Researcher: A methionine sits amid the strands that form the binding site on our target, a transcriptional regulator. The target sequence is: MAALNAVAKRIHNVSPDPVQLTLDDGSTAVYRMHSTEFFQQEFQAEGERVDEADAEYRLITSEDNESVLIGRSGADEDGWTMVGEVTEAVRDEG

The starting binder is a nanobody, numbered sequentially along its chain: EVQLVESGGGVVQPGGSLRLSCVASRIDVKNLVVAWYRQTPGNQRDWLATILNNDKTTYADSVKGRFTVSRDNAKNTVYLQMNSLRPEDTALYYCRDLFNGYWGQGTLVTVSS

Folding the sequences together gives this model.
């Protein structure tokens, strides 16, 4: 049985406390995940960016378990669009 | 209603090639993460390939080197180019939008010996 994705595991372990995520483009922001779940190795989470109103974010593991992908849905948007890959997750210490 | 429609399946000889299409409606494919799967009767769907919005691609070991996924944003379509087809590639092929969970109806590929 393959190990859990390390980034997903950290997000799961920090949540629901704020988590700082770094994306593949180098950008960093703080998120709060109001739900997180593993089903075997498959990770999913939903939450919001603490500095952004009216948008929801969704995290999923890729099918090869190598990446955590992040998508965004704004208040007036129909569906989720990919924002990037999460490369680092750390507890936000304030 | 957002939908994905697969096409391009058919009957081909071993060693042959086919290109499958996955056409999205009501959502821009450029913003999606699309993956291809296949299924044989009595089995779970097997993941084959994924293309991200930045065109990064990943493949299952079973198809690496033979299958190529690509995207044409102007046609709102993701393609699966299948080369060097084998009888074990016979299956119903599906595309899926990973974030939104949309599945197509599938397109049948038969590789006859």
């Amino acid at each position: 049985m393959a190990a859990l994705n390390a980034v997903a595991k950290r997000i799961h372990n920090v949540s629901p406390d704020p988590v700082q995520l770094t994306l593949d483009d180098g950008s960093t922001a703080v998120y709060r995940m109001h739900s997180t779940e593993f089903f075997q190795q498959e990770f999913q989470a939903e939450g919001e960016r603490v500095d952004e109103a009216d948008a929801e974010y969704r995290l999923i593991t890729s099918e090869d378990n190598e990446s955590v992908l992040i998508g965004r849905s704004g208040a007036d948007e129909d569906g989720w669009t990919m924002v990037g890959e999460v490369t680092e997750a750390v507890r936000d210490e304030g | 209603e957002v939908q994905l429609v697969e096409s391009g399946g058919g009957v081909v000889q071993p060693g042959g090639s086919l290109r499958l299409s996955c056409v999205a409606s009501r959502i821009d494919v450029k913003n999606l993460v699309v993956a291809w799967y296949r299924q044989t009767p009595g089995n779970q769907r097997d993941w084959l390939a994924t293309i991200l919005n930045n065109d990064k691609t990943t493949y299952a070991d079973s198809v690496k080197g033979r299958f190529t996924v690509s995207r044409d944003n102007a046609k709102n379509t993701v393609y699966l180019q299948m080369n060097s087809l084998r009888p074990e590639d016979t299956a119903l092929y599906y595309c899926r939008d990973l974030f939104n969970g949309y599945w197509g109806q599938g397109t049948l590929v038969t590789v006859s010996s």

How do they meet?

Modeller: That methionine, the target's Met82, touches all three CDR loops. The binder's Asn31 and Asn53 hydrogen-bond to its backbone, while Phe99 lies against it and the target's Arg58, Ile60, Leu69, Ile70, Gly71 and Trp80. The binder's Tyr37, Trp47 and Lys56 meet acidic residues nearby. All structures and outcomes here come from computation, not experiment. Each round mutates the parent, the best design so far.

Researcher: Tell me whether the binder gains or loses affinity with arginine 26 to tyrosine, asparagine 53 to glycine and threonine 58 to proline.

Modeller: It is predicted to lose affinity, so the parent stays. Glycine gives up Asn53's hydrogen bond to the target's Met82 backbone and most of its packing, a plausible cause. Tyr26 makes no lasting contact, and Pro58, like threonine, only grazes the target's Asp64.

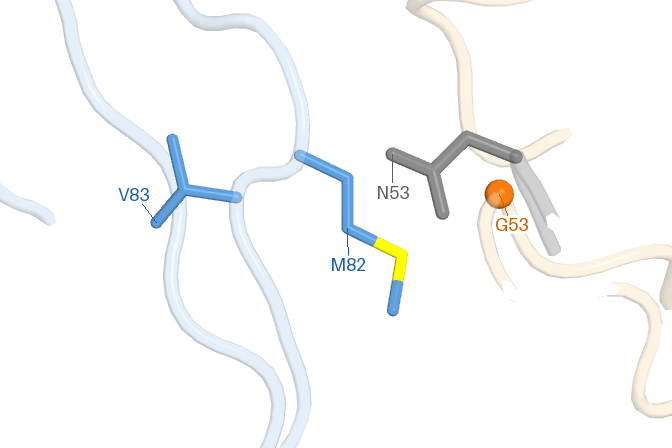
Asparagine 53 to glycine beside Met82 and Val83, with the old side chain gray, the new orange and target residues blue. Throughout, dashed lines are the polar contacts of just the one model drawn; the discussion ignores those that don't recur across predictions.

Researcher: What happens with asparagine 31 to leucine and phenylalanine 99 to tyrosine?

Modeller: Predicted binding falls sharply, with no reliable pose, and both are dropped. Asn31 lay against the target's Thr81 and paired backbones with Met82. Phe99's surroundings are largely nonpolar and may not suit a hydroxyl, but either mutation could be responsible.

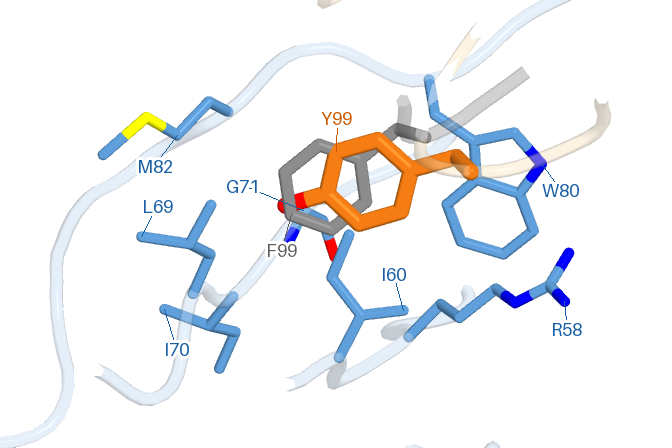
Phenylalanine 99 to tyrosine among the target's Arg58, Ile60, Leu69, Trp80 and Met82.

Researcher: Compare the parent with threonine 58 to lysine plus phenylalanine 99 to leucine. Which binds more tightly?

Modeller: The variant is predicted to, and it becomes the parent. The binder's Lys58 reaches much farther than threonine, forming salt bridges with the target's Asp64 and Glu85, hydrogen-bonding to Ser67 and touching Ser62. Leu99 keeps the backbone hydrogen bond to the target's Arg58 and still meets Ile60, Gly71, Trp80 and Met82. This round cannot apportion the credit.

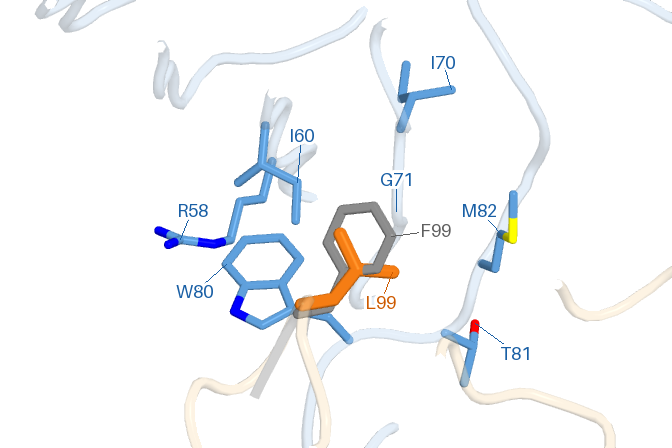
Phenylalanine 99 to leucine among the target's Arg58, Ile60, Gly71, Trp80 and Met82.

Researcher: Is leucine 52 to valine with lysine 56 to arginine predicted to bind more strongly?

Modeller: No, it appears to bind more weakly in the model, so neither is kept. The shorter Val52 retains the target's Met82 but loses Leu69 and Glu85. Arg56 bridges to both Asp24 and Glu85, while the binder's Lys58 loses Glu85. The new charge pairing apparently fails to offset those losses.

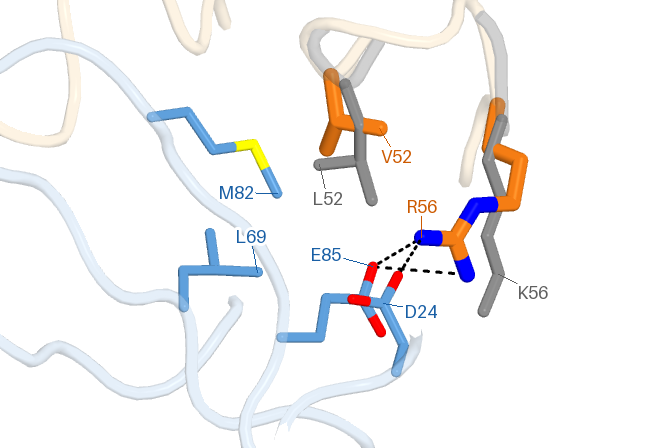
Leucine 52 to valine and lysine 56 to arginine near the target's Asp24, Leu69, Met82 and Glu85.

Researcher: Does asparagine 54 to serine with lysine 56 to arginine gain or lose affinity?

Modeller: Neither; predicted affinity is about unchanged, and the parent stands. Ser54, like asparagine, only skims the target, and Arg56 preserves the salt bridge to its Glu85. Arginine seems tolerated, which points to valine as the likelier cost last round.

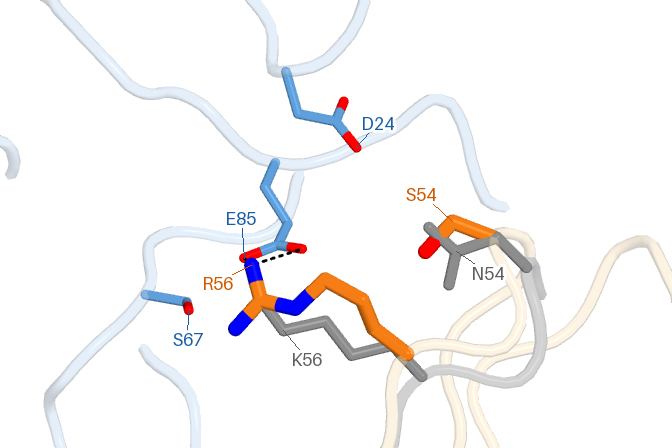
Lysine 56 to arginine and asparagine 54 to serine near the target's Asp24, Ser67 and Glu85.

Researcher: Suppose we introduce asparagine 53 to isoleucine, lysine 56 to asparagine and asparagine 100 to isoleucine.

Modeller: Expected binding drops steeply, no dependable pose emerges, and the parent remains. The original side chains hydrogen-bonded to the target's Met82 and Trp80 backbones and paired with Glu85. Isoleucine's side chain cannot hydrogen-bond and asparagine has no charge, so the polar losses may add up.

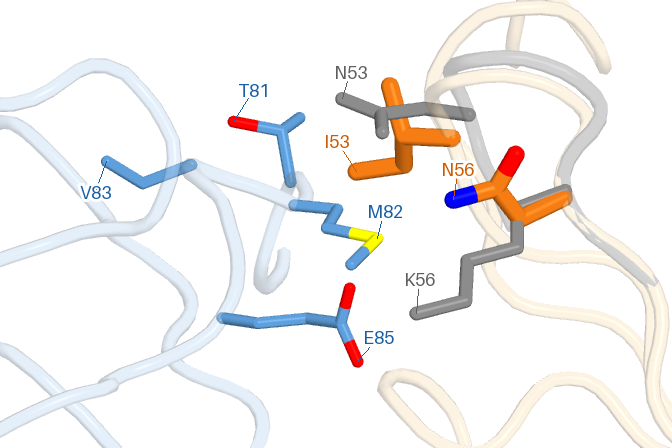
Asparagine 53 to isoleucine and lysine 56 to asparagine, overlaid on the parent's pose near the target's Met82 and Glu85.

Researcher: Which binds more tightly, the parent or lysine 56 to histidine with leucine 99 to phenylalanine?

Modeller: The parent, by prediction, so it stays. His56, shorter and mostly neutral, loses the target's Glu85, as do the binder's Leu52 and Lys58. Phe99 recovers its broader contacts, including the target's Leu69 and Ile70, yet the pair still loses. The lost charge pairing, the bulkier ring or both could explain it.

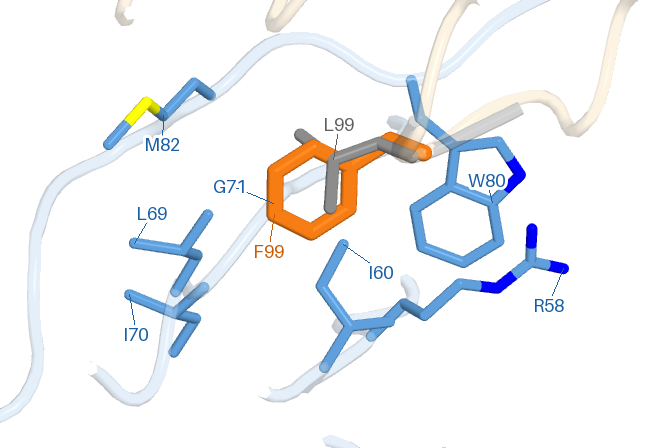
Leucine 99 to phenylalanine among the target's Arg58, Ile60, Leu69, Ile70, Trp80 and Met82.

Researcher: Is binding predicted to strengthen with asparagine 53 to phenylalanine, leucine 99 to serine and asparagine 100 to aspartate?

Modeller: No, it is predicted to be far weaker, without a trustworthy pose, and all are discarded. Serine would leave the nonpolar patch around the target's Ile60 and Met82 poorly covered. Neither Phe53 nor a charged Asp100 can donate asparagine's side-chain hydrogen bond. Any of these could contribute.

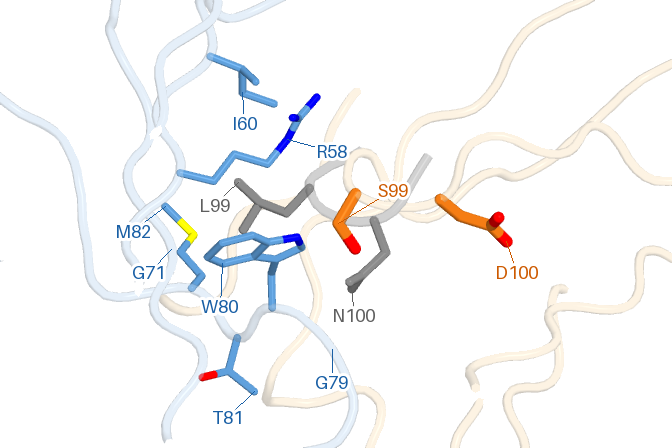
Leucine 99 to serine and asparagine 100 to aspartate, overlaid on the parent's pose near the target's Ile60, Trp80 and Met82.

Researcher: Tell me whether affinity rises or falls with asparagine 53 to leucine, leucine 99 to lysine and asparagine 100 to phenylalanine.

Modeller: Predicted affinity falls heavily, again with no settled pose, so the parent holds. Lys99 would bring a positive charge to a greasy patch beside the target's Arg58, and both asparagine hydrogen bonds are removed. The individual costs cannot be separated.

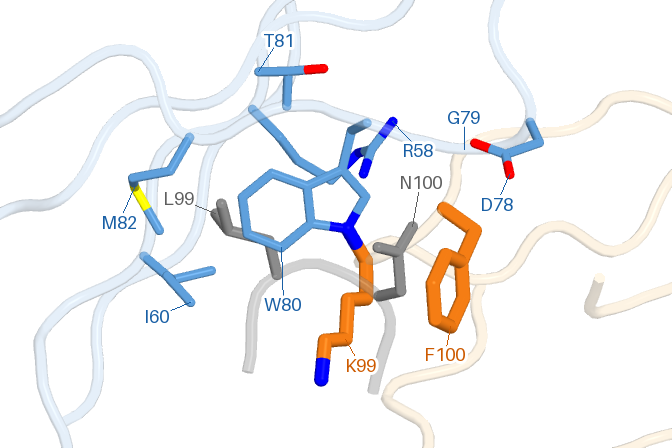
Leucine 99 to lysine and asparagine 100 to phenylalanine near the target's Arg58, Ile60, Trp80 and Met82.

Researcher: What happens to binding with asparagine 54 to aspartate and leucine 98 to phenylalanine?

Modeller: It stays put in the prediction, and neither is adopted. Leu98 only brushed the target's Ile60, whereas Phe98 covers Ile60 through Glu63 and reaches Leu69. However, the binder's Leu99 loses Ile60 and Gly71, and Asp54 sits near the like-charged Asp24 and Glu85 of the target. Gains and losses may cancel.

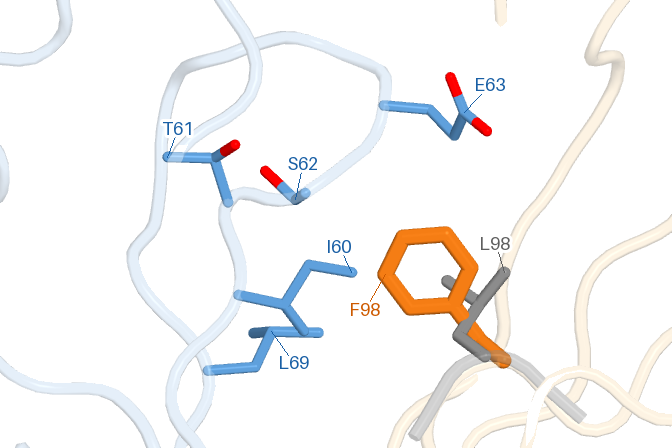
Leucine 98 to phenylalanine beside the target's Ile60, Thr61, Ser62, Glu63 and Leu69.

Researcher: Compare lysine 30 to serine plus lysine 58 to threonine with the parent.

Modeller: Their predicted binding looks equivalent, and we keep the parent. Position 30 makes no lasting contact either way. Thr58 surrenders lysine's bonds to the target's Asp64, Glu85 and Ser67 at little apparent cost. That suggests Leu99 supplied more of the third round's gain, and that exposed salt bridges can be worth less than they look.

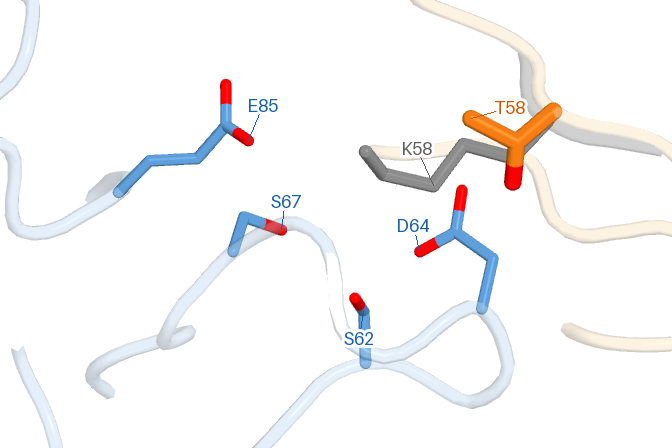
Lysine 58 to threonine near the target's Ser62, Asp64, Ser67 and Glu85.

Researcher: Is valine 33 to alanine with leucine 52 to valine predicted to bind more strongly?

Modeller: Yes, it is modelled as stronger and becomes the parent. Both side chains shrink: Ala33 now only grazes the target's Leu69 and Met82, and Val52 keeps just Met82. Meanwhile, the binder's Leu99 reaches Ile70, its Arg96 pairs with Glu63, and its Lys58 trades Glu85 and Ser67 for Glu66. Since Val52 accompanied a loss earlier, alanine may be the helpful change, perhaps by letting the surfaces settle together.

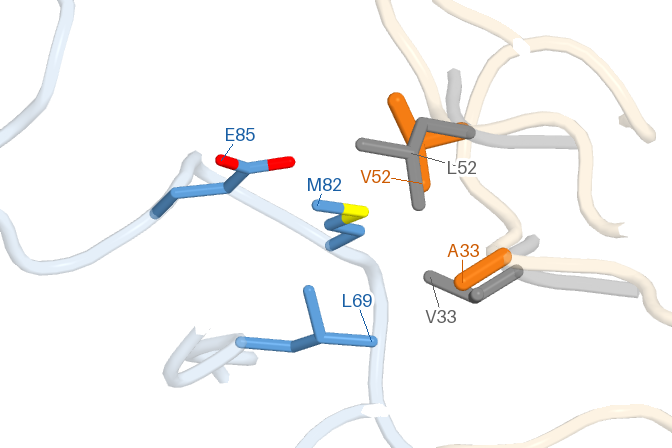
Leucine 52 to valine and valine 33 to alanine beside the target's Leu69, Met82 and Glu85.

Researcher: Do valine 52 to leucine, asparagine 54 to serine and asparagine 100 to serine gain or lose affinity?

Modeller: They gain predicted affinity, and all three carry forward alongside Ala33. Leu52 again spans the target's Leu69, Met82 and Glu85, a plausible source of improvement, and the binder's Lys58 returns to Ser62 and Ser67. Ser54 makes no lasting contact. Ser100 gives up the hydrogen bond to the target's Trp80 backbone, so that bond appears dispensable.

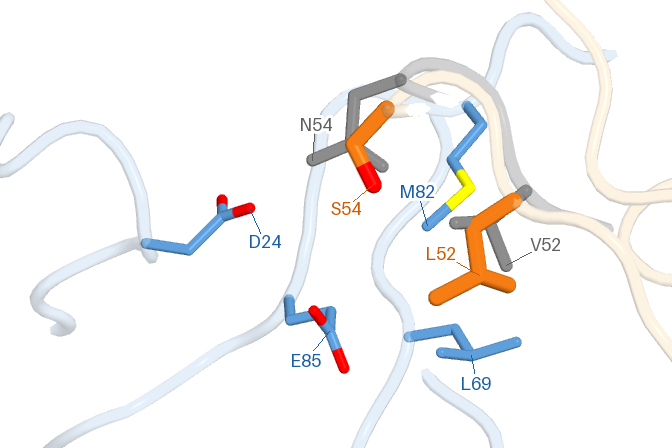
Valine 52 to leucine and asparagine 54 to serine near the target's Asp24, Leu69, Met82 and Glu85.

Researcher: Suppose we introduce asparagine 31 to histidine, asparagine 53 to aspartate and serine 100 to threonine.

Modeller: Computed binding decreases greatly, so the parent stays. His31 preserves the backbone pairing with the target's Met82, and Thr100 leans on Trp80. Asp53 still touches Met82 but loses the hydrogen bond, while the binder's Leu52 and Leu99 lose Met82 and Ile60 respectively. I suspect aspartate, which resembles asparagine in shape but cannot donate to a backbone carbonyl.

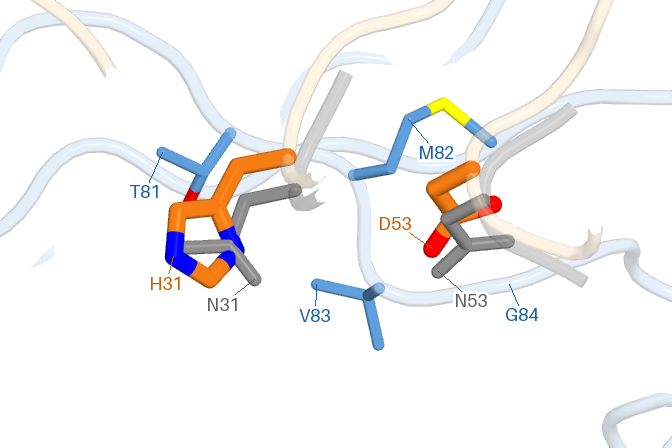
Asparagine 31 to histidine and asparagine 53 to aspartate along the target's Thr81, Met82, Val83 and Gly84.

Researcher: Which is tighter, the parent or asparagine 53 to tyrosine with leucine 98 to isoleucine?

Modeller: The parent is predicted to be far tighter and is retained. Tyr53 lies along the target's Met82, Val83 and Gly84 and hydrogen-bonds to Asp24, while Ile98 meets Ile60, Glu63 and Leu69. Contact grows, but the hydrogen bond from position 53 to the Met82 backbone disappears, which may matter more.

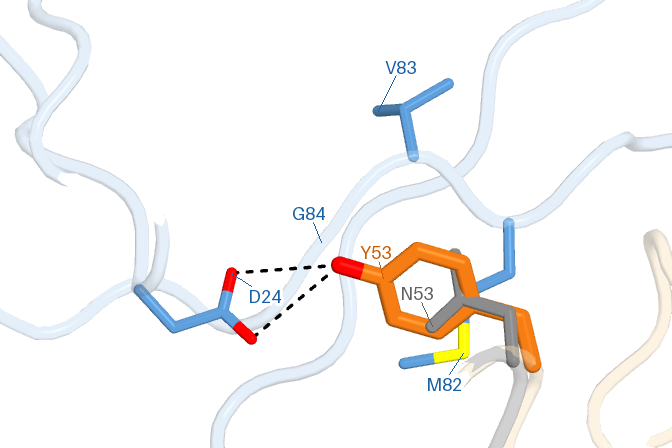
Asparagine 53 to tyrosine near the target's Asp24, Met82, Val83 and Gly84.

Researcher: Is binding predicted to be stronger with isoleucine 27 to arginine, leucine 52 to glycine and serine 100 to glycine?

Modeller: No, predicted binding appears comparable, so the parent remains. Ile27 only brushed the target's Trp80; Arg27 bridges to Glu77 and hydrogen-bonds to Thr81 and the Asp78 and Trp80 backbones. Gly52 sheds leucine's packing, the binder's Asn53 switches from the Met82 backbone to Asp24, and Gly100 changes little. Arginine may be compensating for those losses.

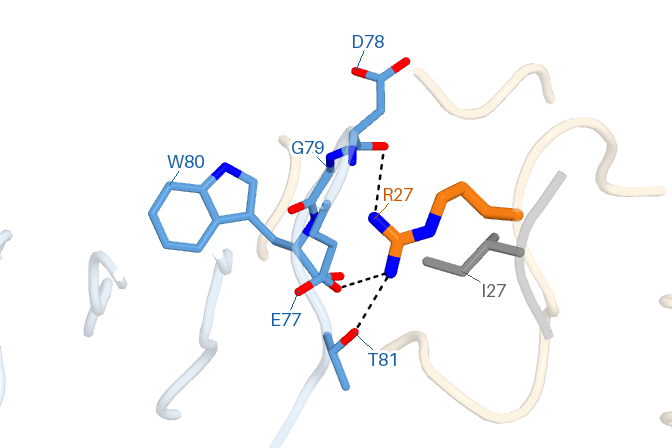
Isoleucine 27 to arginine beside the target's Glu77, Asp78, Gly79, Trp80 and Thr81.

Researcher: Tell me whether leucine 98 to arginine with leucine 99 to proline gains or loses affinity.

Modeller: It is predicted to lose a great deal, and both are dropped. Arg98 adds a salt bridge to the target's Glu63 and a hydrogen bond to the Thr61 backbone. Pro99 keeps the backbone bond to Arg58 and meets Trp80 and Met82, but leaves Ile60, Ile70 and Gly71. Its short ring probably underfills that patch.

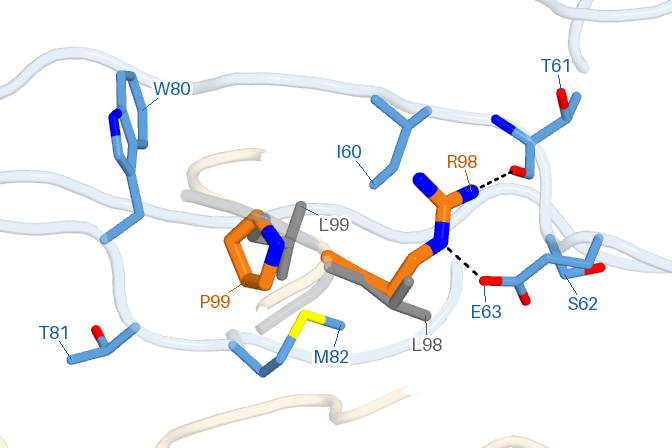
Leucine 99 to proline and leucine 98 to arginine near the target's Ile60, Thr61, Glu63, Trp80 and Met82.

Researcher: Which design comes out best overall?

Modeller: The one from round thirteen, with a confidently modelled interface and far stronger predicted binding than the start. It carries Ala33, Ser54, Lys58, Leu99 and Ser100: EVQLVESGGGVVQPGGSLRLSCVASRIDVKNLAVAWYRQTPGNQRDWLATILNSDKTKYADSVKGRFTVSRDNAKNTVYLQMNSLRPEDTALYYCRDLLSGYWGQGTLVTVSS

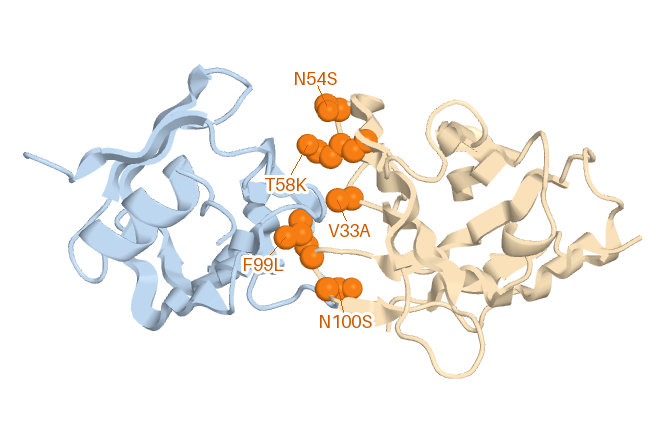
The final complex, with the target pale blue, the binder pale orange and side chains that differ from the start as orange spheres.

Researcher: So what does this target want from a binder?

Modeller: The predictions favor a snug nonpolar fit around the target's Met82, with hydrogen bonds to its backbone. On the binder, that means leucine at 99 against the target's Ile60, Ile70 and Gly71, and leucine at 52 with a small alanine at 33. Keep the backbone pairing at 31 and asparagine at 53: every variant replacing Asn53 fared worse, though always with other mutations.

Around that core, they favor lysine or arginine at 56 facing the target's Glu85, with Tyr37 and Trp47 retained against its Glu63 and Asp64 loop. The binder's positions 54, 58 and 100 look more forgiving, and serine suffices at 54 and 100. Avoid polar, charged or proline residues at 99, and do not expect extra contacts at the rim to repay a disrupted core.